Engineer: This site on a Bacillota phosphoesterase is built mostly from loops, with aromatic rings lying among polar and charged groups. A binder has to cover the greasy parts while giving partners to the polar groups it takes away from water. Ours is a minibinder of 78 residues.

Target sequence: MRVLVISDTHKKHENLKVVLERVSPVDLVIHLGDAEGYEDYIGELCGCPLEIVAGNNDFFSSLPREKEIMAGNYRVFMTHGHYYYVGSGIEDLKREALARGADVAMFGHTHIPLIEYGDGIVVMNPGSISYPRQEGKRPSYILMDIDKKGVAHYEIEYL

Starting binder: GPMSEEERESLRGLLAKIRETDAQIVAVTDRLRAQARSPDAGSPRGREQMEQNERRLLELNALFDWYWDALAAWRASQ

This is the structural model for those sequences.
């Protein structure tokens, strides 16, 4: 099972089109917010199921602020992250995800890719596929590949 | 070498500003969601208030980016 994890696409989708061609076939796309009204268009581009949450720029959206889904046998807690102050650290988010019994916590908002293992949970941010935040940083995404034994493998990918 | 008190205080200052900016983003986002569901969302006053908060959110996002760049520069200097 291949899960493509993206975030913070805003109003720019050319890099998403490139990534979808590169990594297909994809079984699930997870989007951590700031789609800015393009969620239906993103769903059309993906051509597979899309799980998505609202970011801080999605104030007219009916999208949920946060969501718990299953990817294989992994319970995934999805949030854009601003409600957990992820700009100053991930401890509040990690605490909440652990309290919910999540195996994986996924967030966006910072436009900075991250995978952190520990304490019985994996916390990750795919970064922004559209607007990477620091000079010299490339657009990024995460691949979550679940093997035949049901074990997930995570990798930050760059354009 | 170990971080000086001046360096520690600079880092704490940057993290505090980032956290404060996130808190303001949360407050403005919640206000926009409430305004969008308000009975007077389509009125001239409702539209003006939403535009003001939308503009404020853009400013806060830019400020968040600026502090993140400052934090990255701080980390690179260590």
């Amino acid at each position: 099972m291949r899960v493509l994890v993206i975030s913070d696409t805003h109003k720019k989708h050319e890099n998403l089109k490139v990534v979808l061609e590169r990594v297909s076939p994809v079984d699930l796309v997870i989007h951590l917010g700031d789609a800015e009204g393009y969620e239906d268009y993103i769903g059309e581009l993906c051509g597979c199921p899309l799980e998505i949450v609202a970011g801080n720029n999605d104030f007219f959206s009916s999208l949920p602020r946060e969501k718990e889904i299953m990817a294989g046998n992994y319970r995934v807690f999805m949030t854009h992250g601003h409600y957990y102050y992820v700009g100053s650290g991930i401890e509040d988010l990690k605490r909440e995800a652990l309290a919910r019994g999540a195996d994986v916590a996924m967030f966006g908002h910072t436009h900075i890719p991250l995978i952190e293992y520990g304490d019985g949970i994996v916390v990750m941010n795919p970064g922004s596929i559209s607007y990477p935040r620091q000079e010299g940083k490339r657009p990024s995404y995460i691949l979550m590949d679940i093997d035949k034994k049901g074990v997930a493998h995570y990798e930050i990918e760059y354009l | 070498g170990p971080m000086s008190e001046e360096e520690r205080e600079s880092l704490r200052g940057l993290l505090a500003k980032i956290r404060e900016t996130d808190a303001q983003i949360v407050a403005v986002t919640d206000r926009l969601r409430a305004q969008a569901r308000s009975p007077d969302a389509g009125s001239p006053r409702g539209r003006e208030q939403m535009e003001q908060n939308e503009r404020r959110l853009l400013e806060l996002n830019a400020l968040f980016d600026w502090y993140w760049d400052a934090l990255a520069a701080w980390r690179a200097s260590q």

Analyst: All the structures and binding outcomes here come from computation, not from measurement. The binder uses two helices. Helix 1 runs from the target's Y85 and G87, past Y83 and R65, to F59 and F60. Helix 2 returns past the target's N56 and N57 toward I112 and R133.

Engineer: With the start as the reference, what comes of L15->I and R33->E in helix 1, plus E54->D in helix 2?

Analyst: Computed binding goes down. In the reference, binder L15 grazes target S88, while binder R33 and E54 rest against target F59. Glutamate might seem a better neighbor for target R65 than arginine, but the variant has no reliable placement, and the loss cannot be assigned to one mutation.

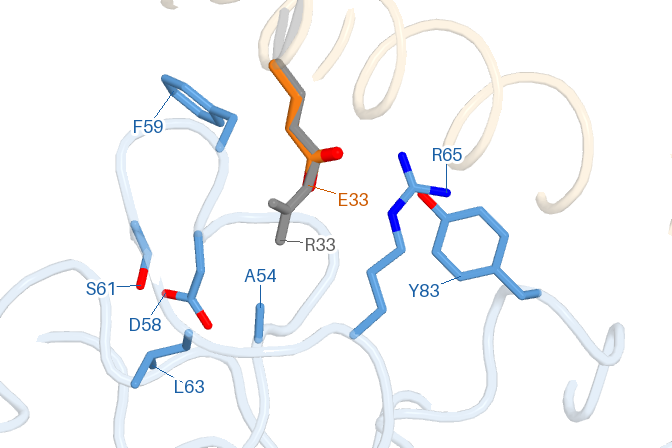
R33->E laid onto the reference pose, with the old side chain gray, the new one orange and target residues, including F59 and R65, blue. Only one of the repeated predictions is pictured each time, with dashes for its possible hydrogen bonds; the text goes by what most predictions agree on, which may be fewer bonds.

Engineer: What about R19->A in helix 1 with D65->Q in helix 2?

Analyst: The pair sends computed binding down. Binder R19 forms a salt bridge with target D92, as binder D65 does with target R133. Neutral replacements cannot keep either charge pair, though this design does not separate their effects.

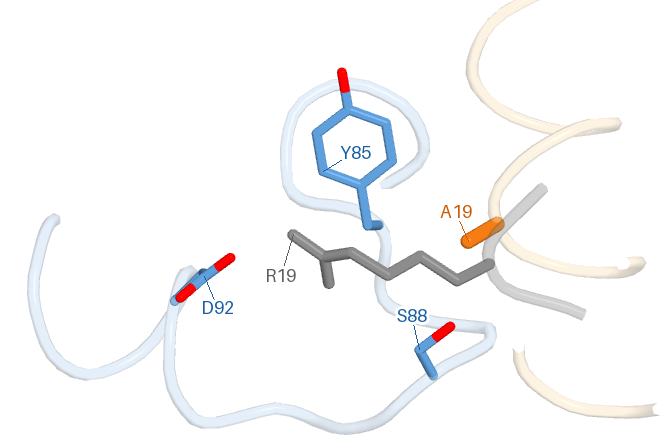
R19->A beside target Y85, S88 and D92.

Engineer: And R19->L alone?

Analyst: Computed binding goes down, and the pose becomes uncertain. The arginine lies against target Y85 while reaching target D92. Leucine offers hydrocarbon for the ring but nothing for the carboxylate, which suggests that length and positive charge matter here.

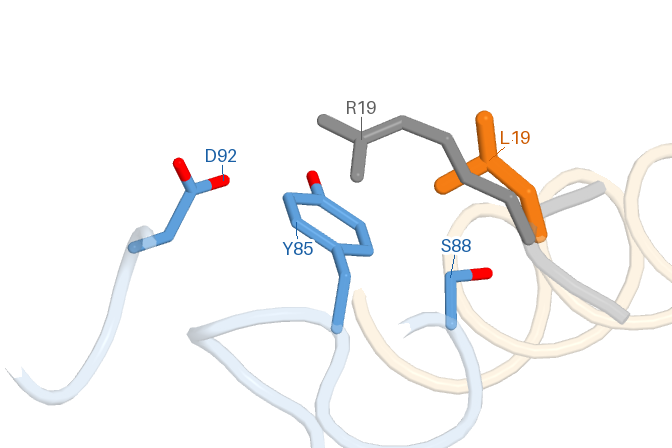
R19->L with target Y85, S88 and D92.

Engineer: How does E54->M fare?

Analyst: Computed binding holds about level, so the reference stays. Methionine keeps the glutamate's contact with target F59 and also reaches F60. Its flexible, nonpolar chain suits aromatic rings, but the added contact brings no evident gain.

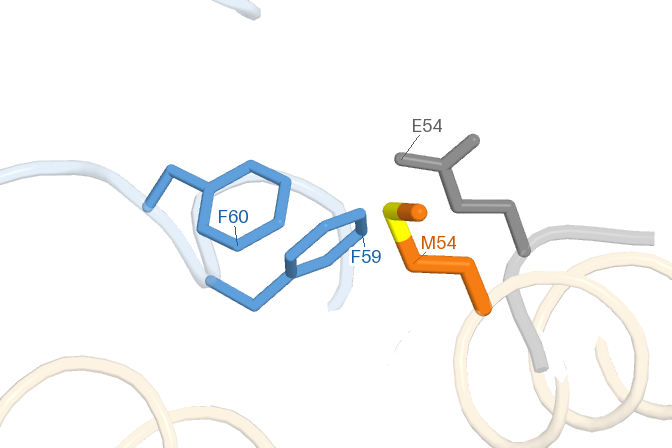
E54->M next to target F59 and F60.

Engineer: What does I18->A do in helix 1?

Analyst: It takes computed binding down. Binder I18 sits against target G87, where the lack of a side chain lets a bulky group approach the backbone. Alanine is probably too short to cover that spot, although there is no dependable pose to confirm it.

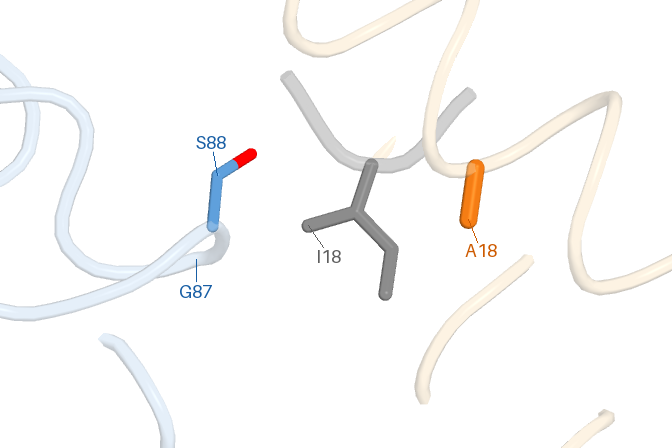
I18->A near target G87 and S88.

Engineer: Farther along that helix, what about T29->S with A36->V?

Analyst: Computed binding goes up, and this design becomes the reference. Serine keeps the threonine's contact with target N56 and adds a hydrogen bond to its backbone. Valine offers target F60 more nonpolar surface than alanine does. Binder R37 also gains a hydrogen bond to the backbone of target S61, while binder M50 leaves target F60. Either mutation, or both, could be responsible.

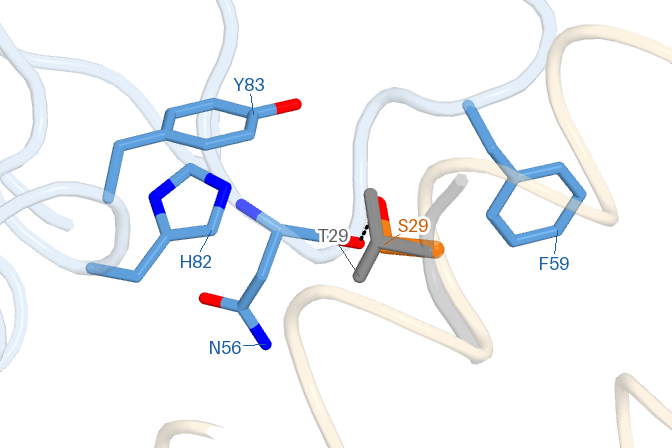
T29->S among target N56, F59, H82 and Y83.

Engineer: From there, what happens with D30->Q and R37->L, both in helix 1?

Analyst: Computed binding goes down sharply, with no trustworthy pose. Binder D30 makes a salt bridge with target R65 and a hydrogen bond with Y83. Binder R37 hydrogen-bonds to the target backbone at F59 and S61. Glutamine lacks the charge and leucine's side chain cannot donate hydrogen bonds, so the pair plausibly strips away polar anchors.

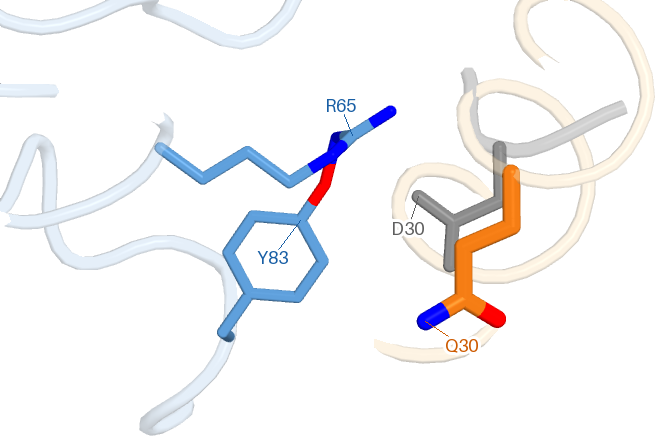
D30->Q facing target R65 and Y83.

Engineer: And R19->M and A23->G in helix 1, with L57->F in helix 2?

Analyst: Computed binding goes a long way down, and the binder cannot be placed with confidence. Methionine cannot keep the salt bridge to target D92. Glycine may loosen the helix where binder A23 skims target Y85, and phenylalanine may crowd target F59 where leucine fits. Their separate shares are unknown.

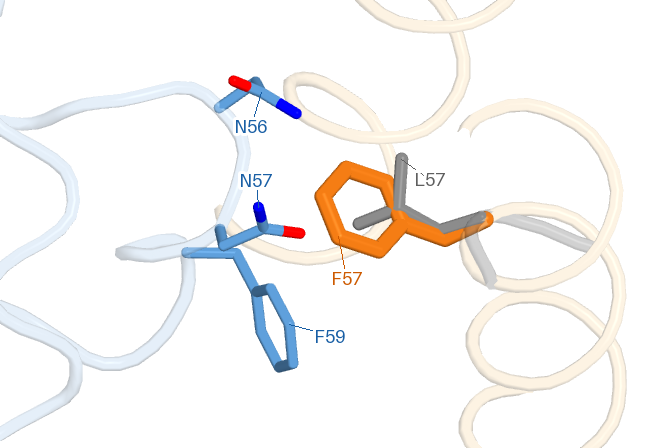
L57->F laid onto the reference pose, near target N56, N57 and F59.

Engineer: What does N61->D give in helix 2?

Analyst: Computed binding goes up, and the mutation is carried forward. The asparagine hydrogen-bonds to target N56 and N57. Aspartate, similar in shape but charged, keeps only the bond to N57 in this model, and binder W68 loses contact with target R133. These contacts do not explain the gain.

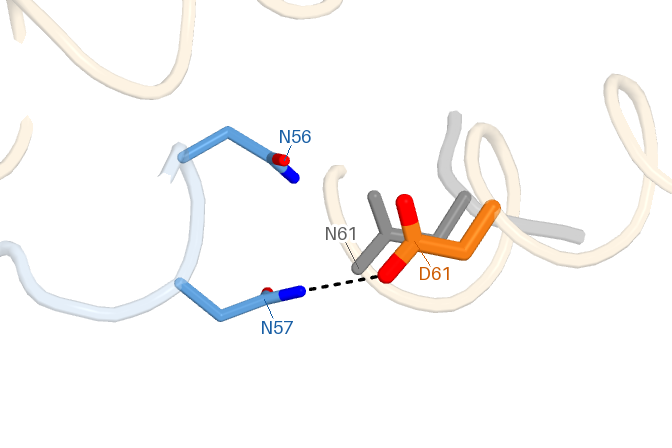
N61->D beside target N56 and N57.

Engineer: How about D22->N together with R33->F, in helix 1?

Analyst: Computed binding goes down steeply. Binder N22 still touches target Y85 and hydrogen-bonds to H109, but its backbone partner switches from target G87 to H82. Binder F33 keeps the arginine's contact with target R65 and loses F59. The salt bridge from binder R19 to target D92 also disappears, suggesting a wider disturbance.

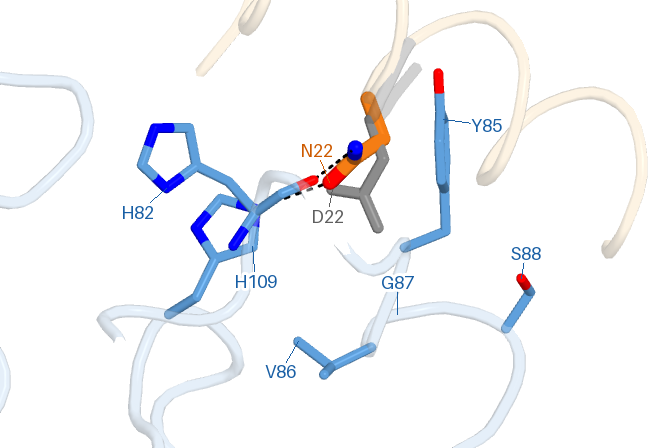
D22->N among target H82, Y85, G87 and H109.

Engineer: And R33->F by itself?

Analyst: Computed binding goes down, though less far. Phenylalanine removes a positive charge from beside target R65, but losing contact with target F59 may outweigh that relief. The comparison implies that D22->N adds to the damage in the preceding design.

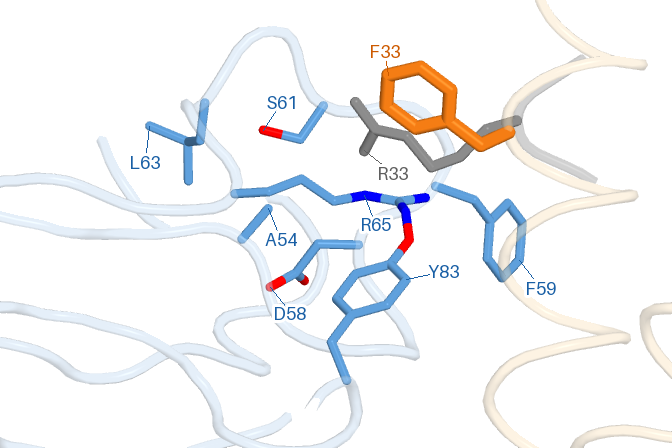
R33->F with target F59, S61, R65 and Y83.

Engineer: What follows from W68->M in helix 2?

Analyst: Up goes computed binding, giving a new reference. Like tryptophan, methionine covers target G87, T110 and I112, and it also reaches R133. Binder L15 now settles against target S88, binder D69 pairs with target K137, and binder D65 takes over from F64 in lying against target R133. A slimmer, flexible side chain may let the helices seat better.

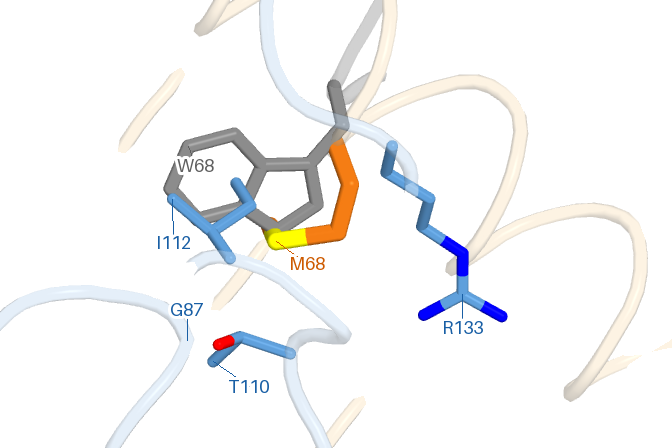
W68->M amid target G87, T110, I112 and R133.

Engineer: On that reference, what do R33->F and E54->M do together?

Analyst: Computed binding is essentially unchanged, and the pair is not adopted. Binder R33 rests against target R65, whereas F33 only brushes target F59, S61 and R65. Binder M54 meets target F59 as the glutamate does. Less repulsion and looser packing may roughly cancel.

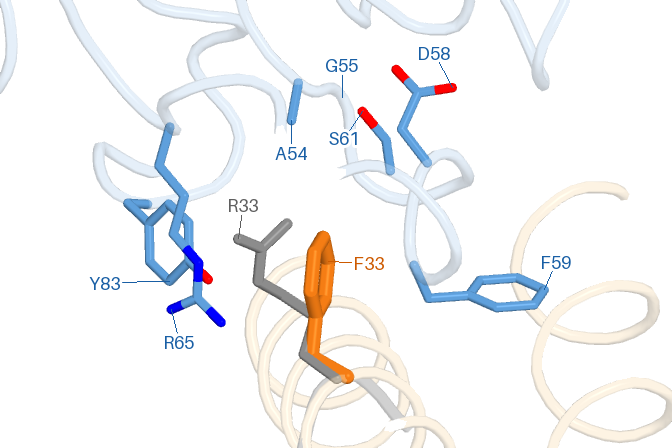
R33->F near target F59, S61 and R65.

Engineer: Suppose the design has R33->F, E54->M and D65->A.

Analyst: Then computed binding goes up, and all three enter the reference. Alanine gives up the salt bridge to target R133 but still touches that residue. Binder F33 now lies against target F59 and R65, binder M54 stays on target F59, and binder I25 gains target H109. Only D65->A distinguishes this from the preceding design, so it makes the difference in this setting, perhaps because a smaller side chain allows a closer fit.

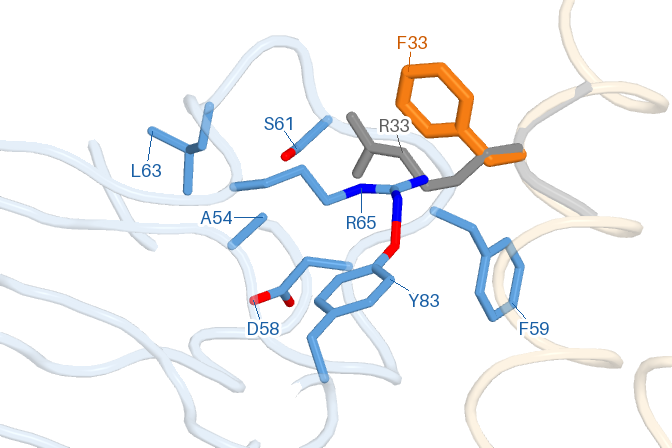
R33->F alongside target F59, R65 and Y83.

Engineer: What does A23->G do alone?

Analyst: Computed binding hardly moves, and alanine stays. Either residue makes only glancing contact with target Y85, so the methyl group seems to contribute little.

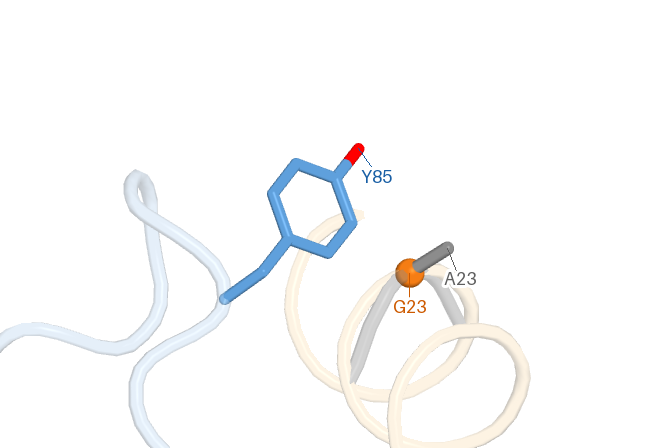
A23->G beside target Y85.

Engineer: And D22->N, A23->G and D61->N combined?

Analyst: They leave computed binding about the same, and the reference stands. Binder N22 again trades the backbone of target G87 for that of H82, keeping Y85 and H109. At binder position 61, both residues now hydrogen-bond to target N56 and N57. Binder I25 loses target H109 and binder F64 loses target T110, but the salt bridge to target D92 survives, which may help explain why N22 is tolerated here.

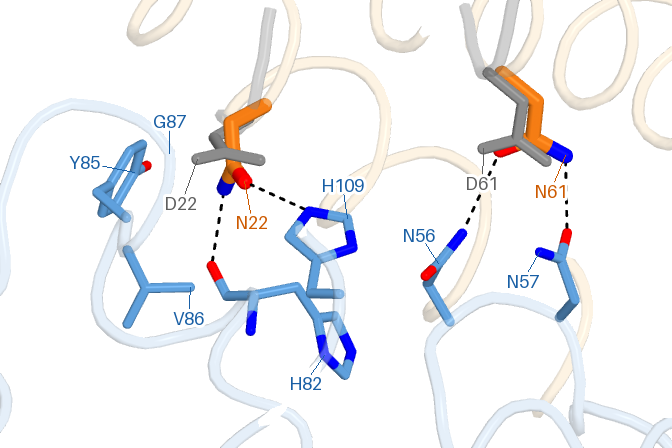
D22->N and D61->N with target N56, N57, H82, Y85, G87 and H109.

Engineer: What about I18->L, D22->F and F33->I?

Analyst: Computed binding goes down heavily, leaving no credible pose. Phenylalanine cannot make the aspartate's hydrogen bonds to target G87 and H109, and it may be too large. The other mutations reshape side chains that cover target G87 and S88, and target F59 and R65. None can be singled out.

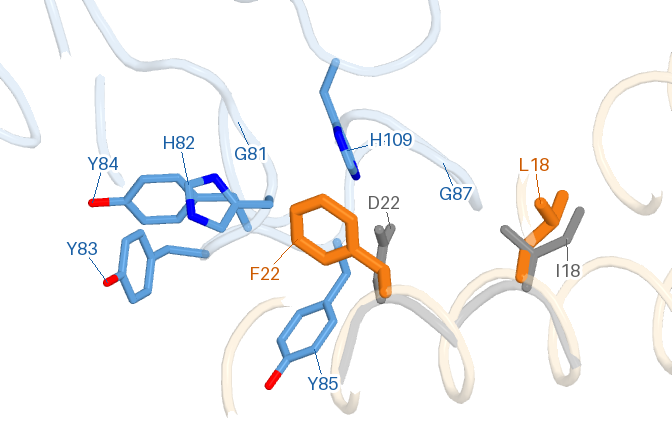
D22->F and I18->L laid onto the reference pose, near target H82, Y85, G87 and H109.

Engineer: Which design is best overall?

Analyst: The one carrying T29->S, R33->F, A36->V, E54->M, N61->D, D65->A and W68->M. Its computed binding is far above the start's, and its interface is predicted with confidence.

Final binder: GPMSEEERESLRGLLAKIRETDAQIVAVSDRLFAQVRSPDAGSPRGREQMEQNMRRLLELDALFAWYMDALAAWRASQ

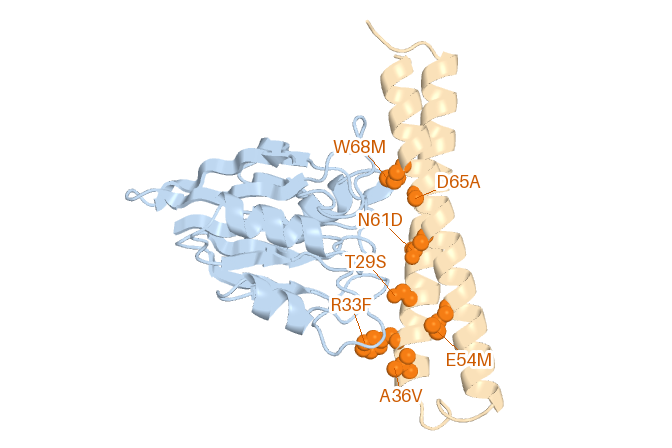
The whole final complex, with the target pale blue, the binder pale orange and side chains that differ from the start as orange spheres.

Engineer: So what does this target want from a binder?

Analyst: The predictions favor polar anchors flanked by nonpolar packing. On helix 1, they favor a bulky I18 over target G87 and a long, positive R19 across target Y85 and D92. Small hydrogen-bonding residues suit the middle: binder D22 at target G87 and H109, binder S29 at target N56, and binder D61 at target N57, although asparagines at 22 and 61 are tolerated in one combination. Binder D30 and R37, tested only together, supply a negative charge for target R65 and donors for the nearby loop backbone.

Around target F59 and F60, the favored design places nonpolar binder residues L32, F33, V36, M54 and L57, with the value of F33 depending on its setting. Near target I112 and R133, the predictions prefer a flexible methionine at binder position 68 and, alongside F33 and M54, a small alanine at 65, even at the cost of a salt bridge. They argue against shrinking binder I18, removing the charge of R19, replacing D30 and R37 together, and, less certainly, putting a large ring at position 22.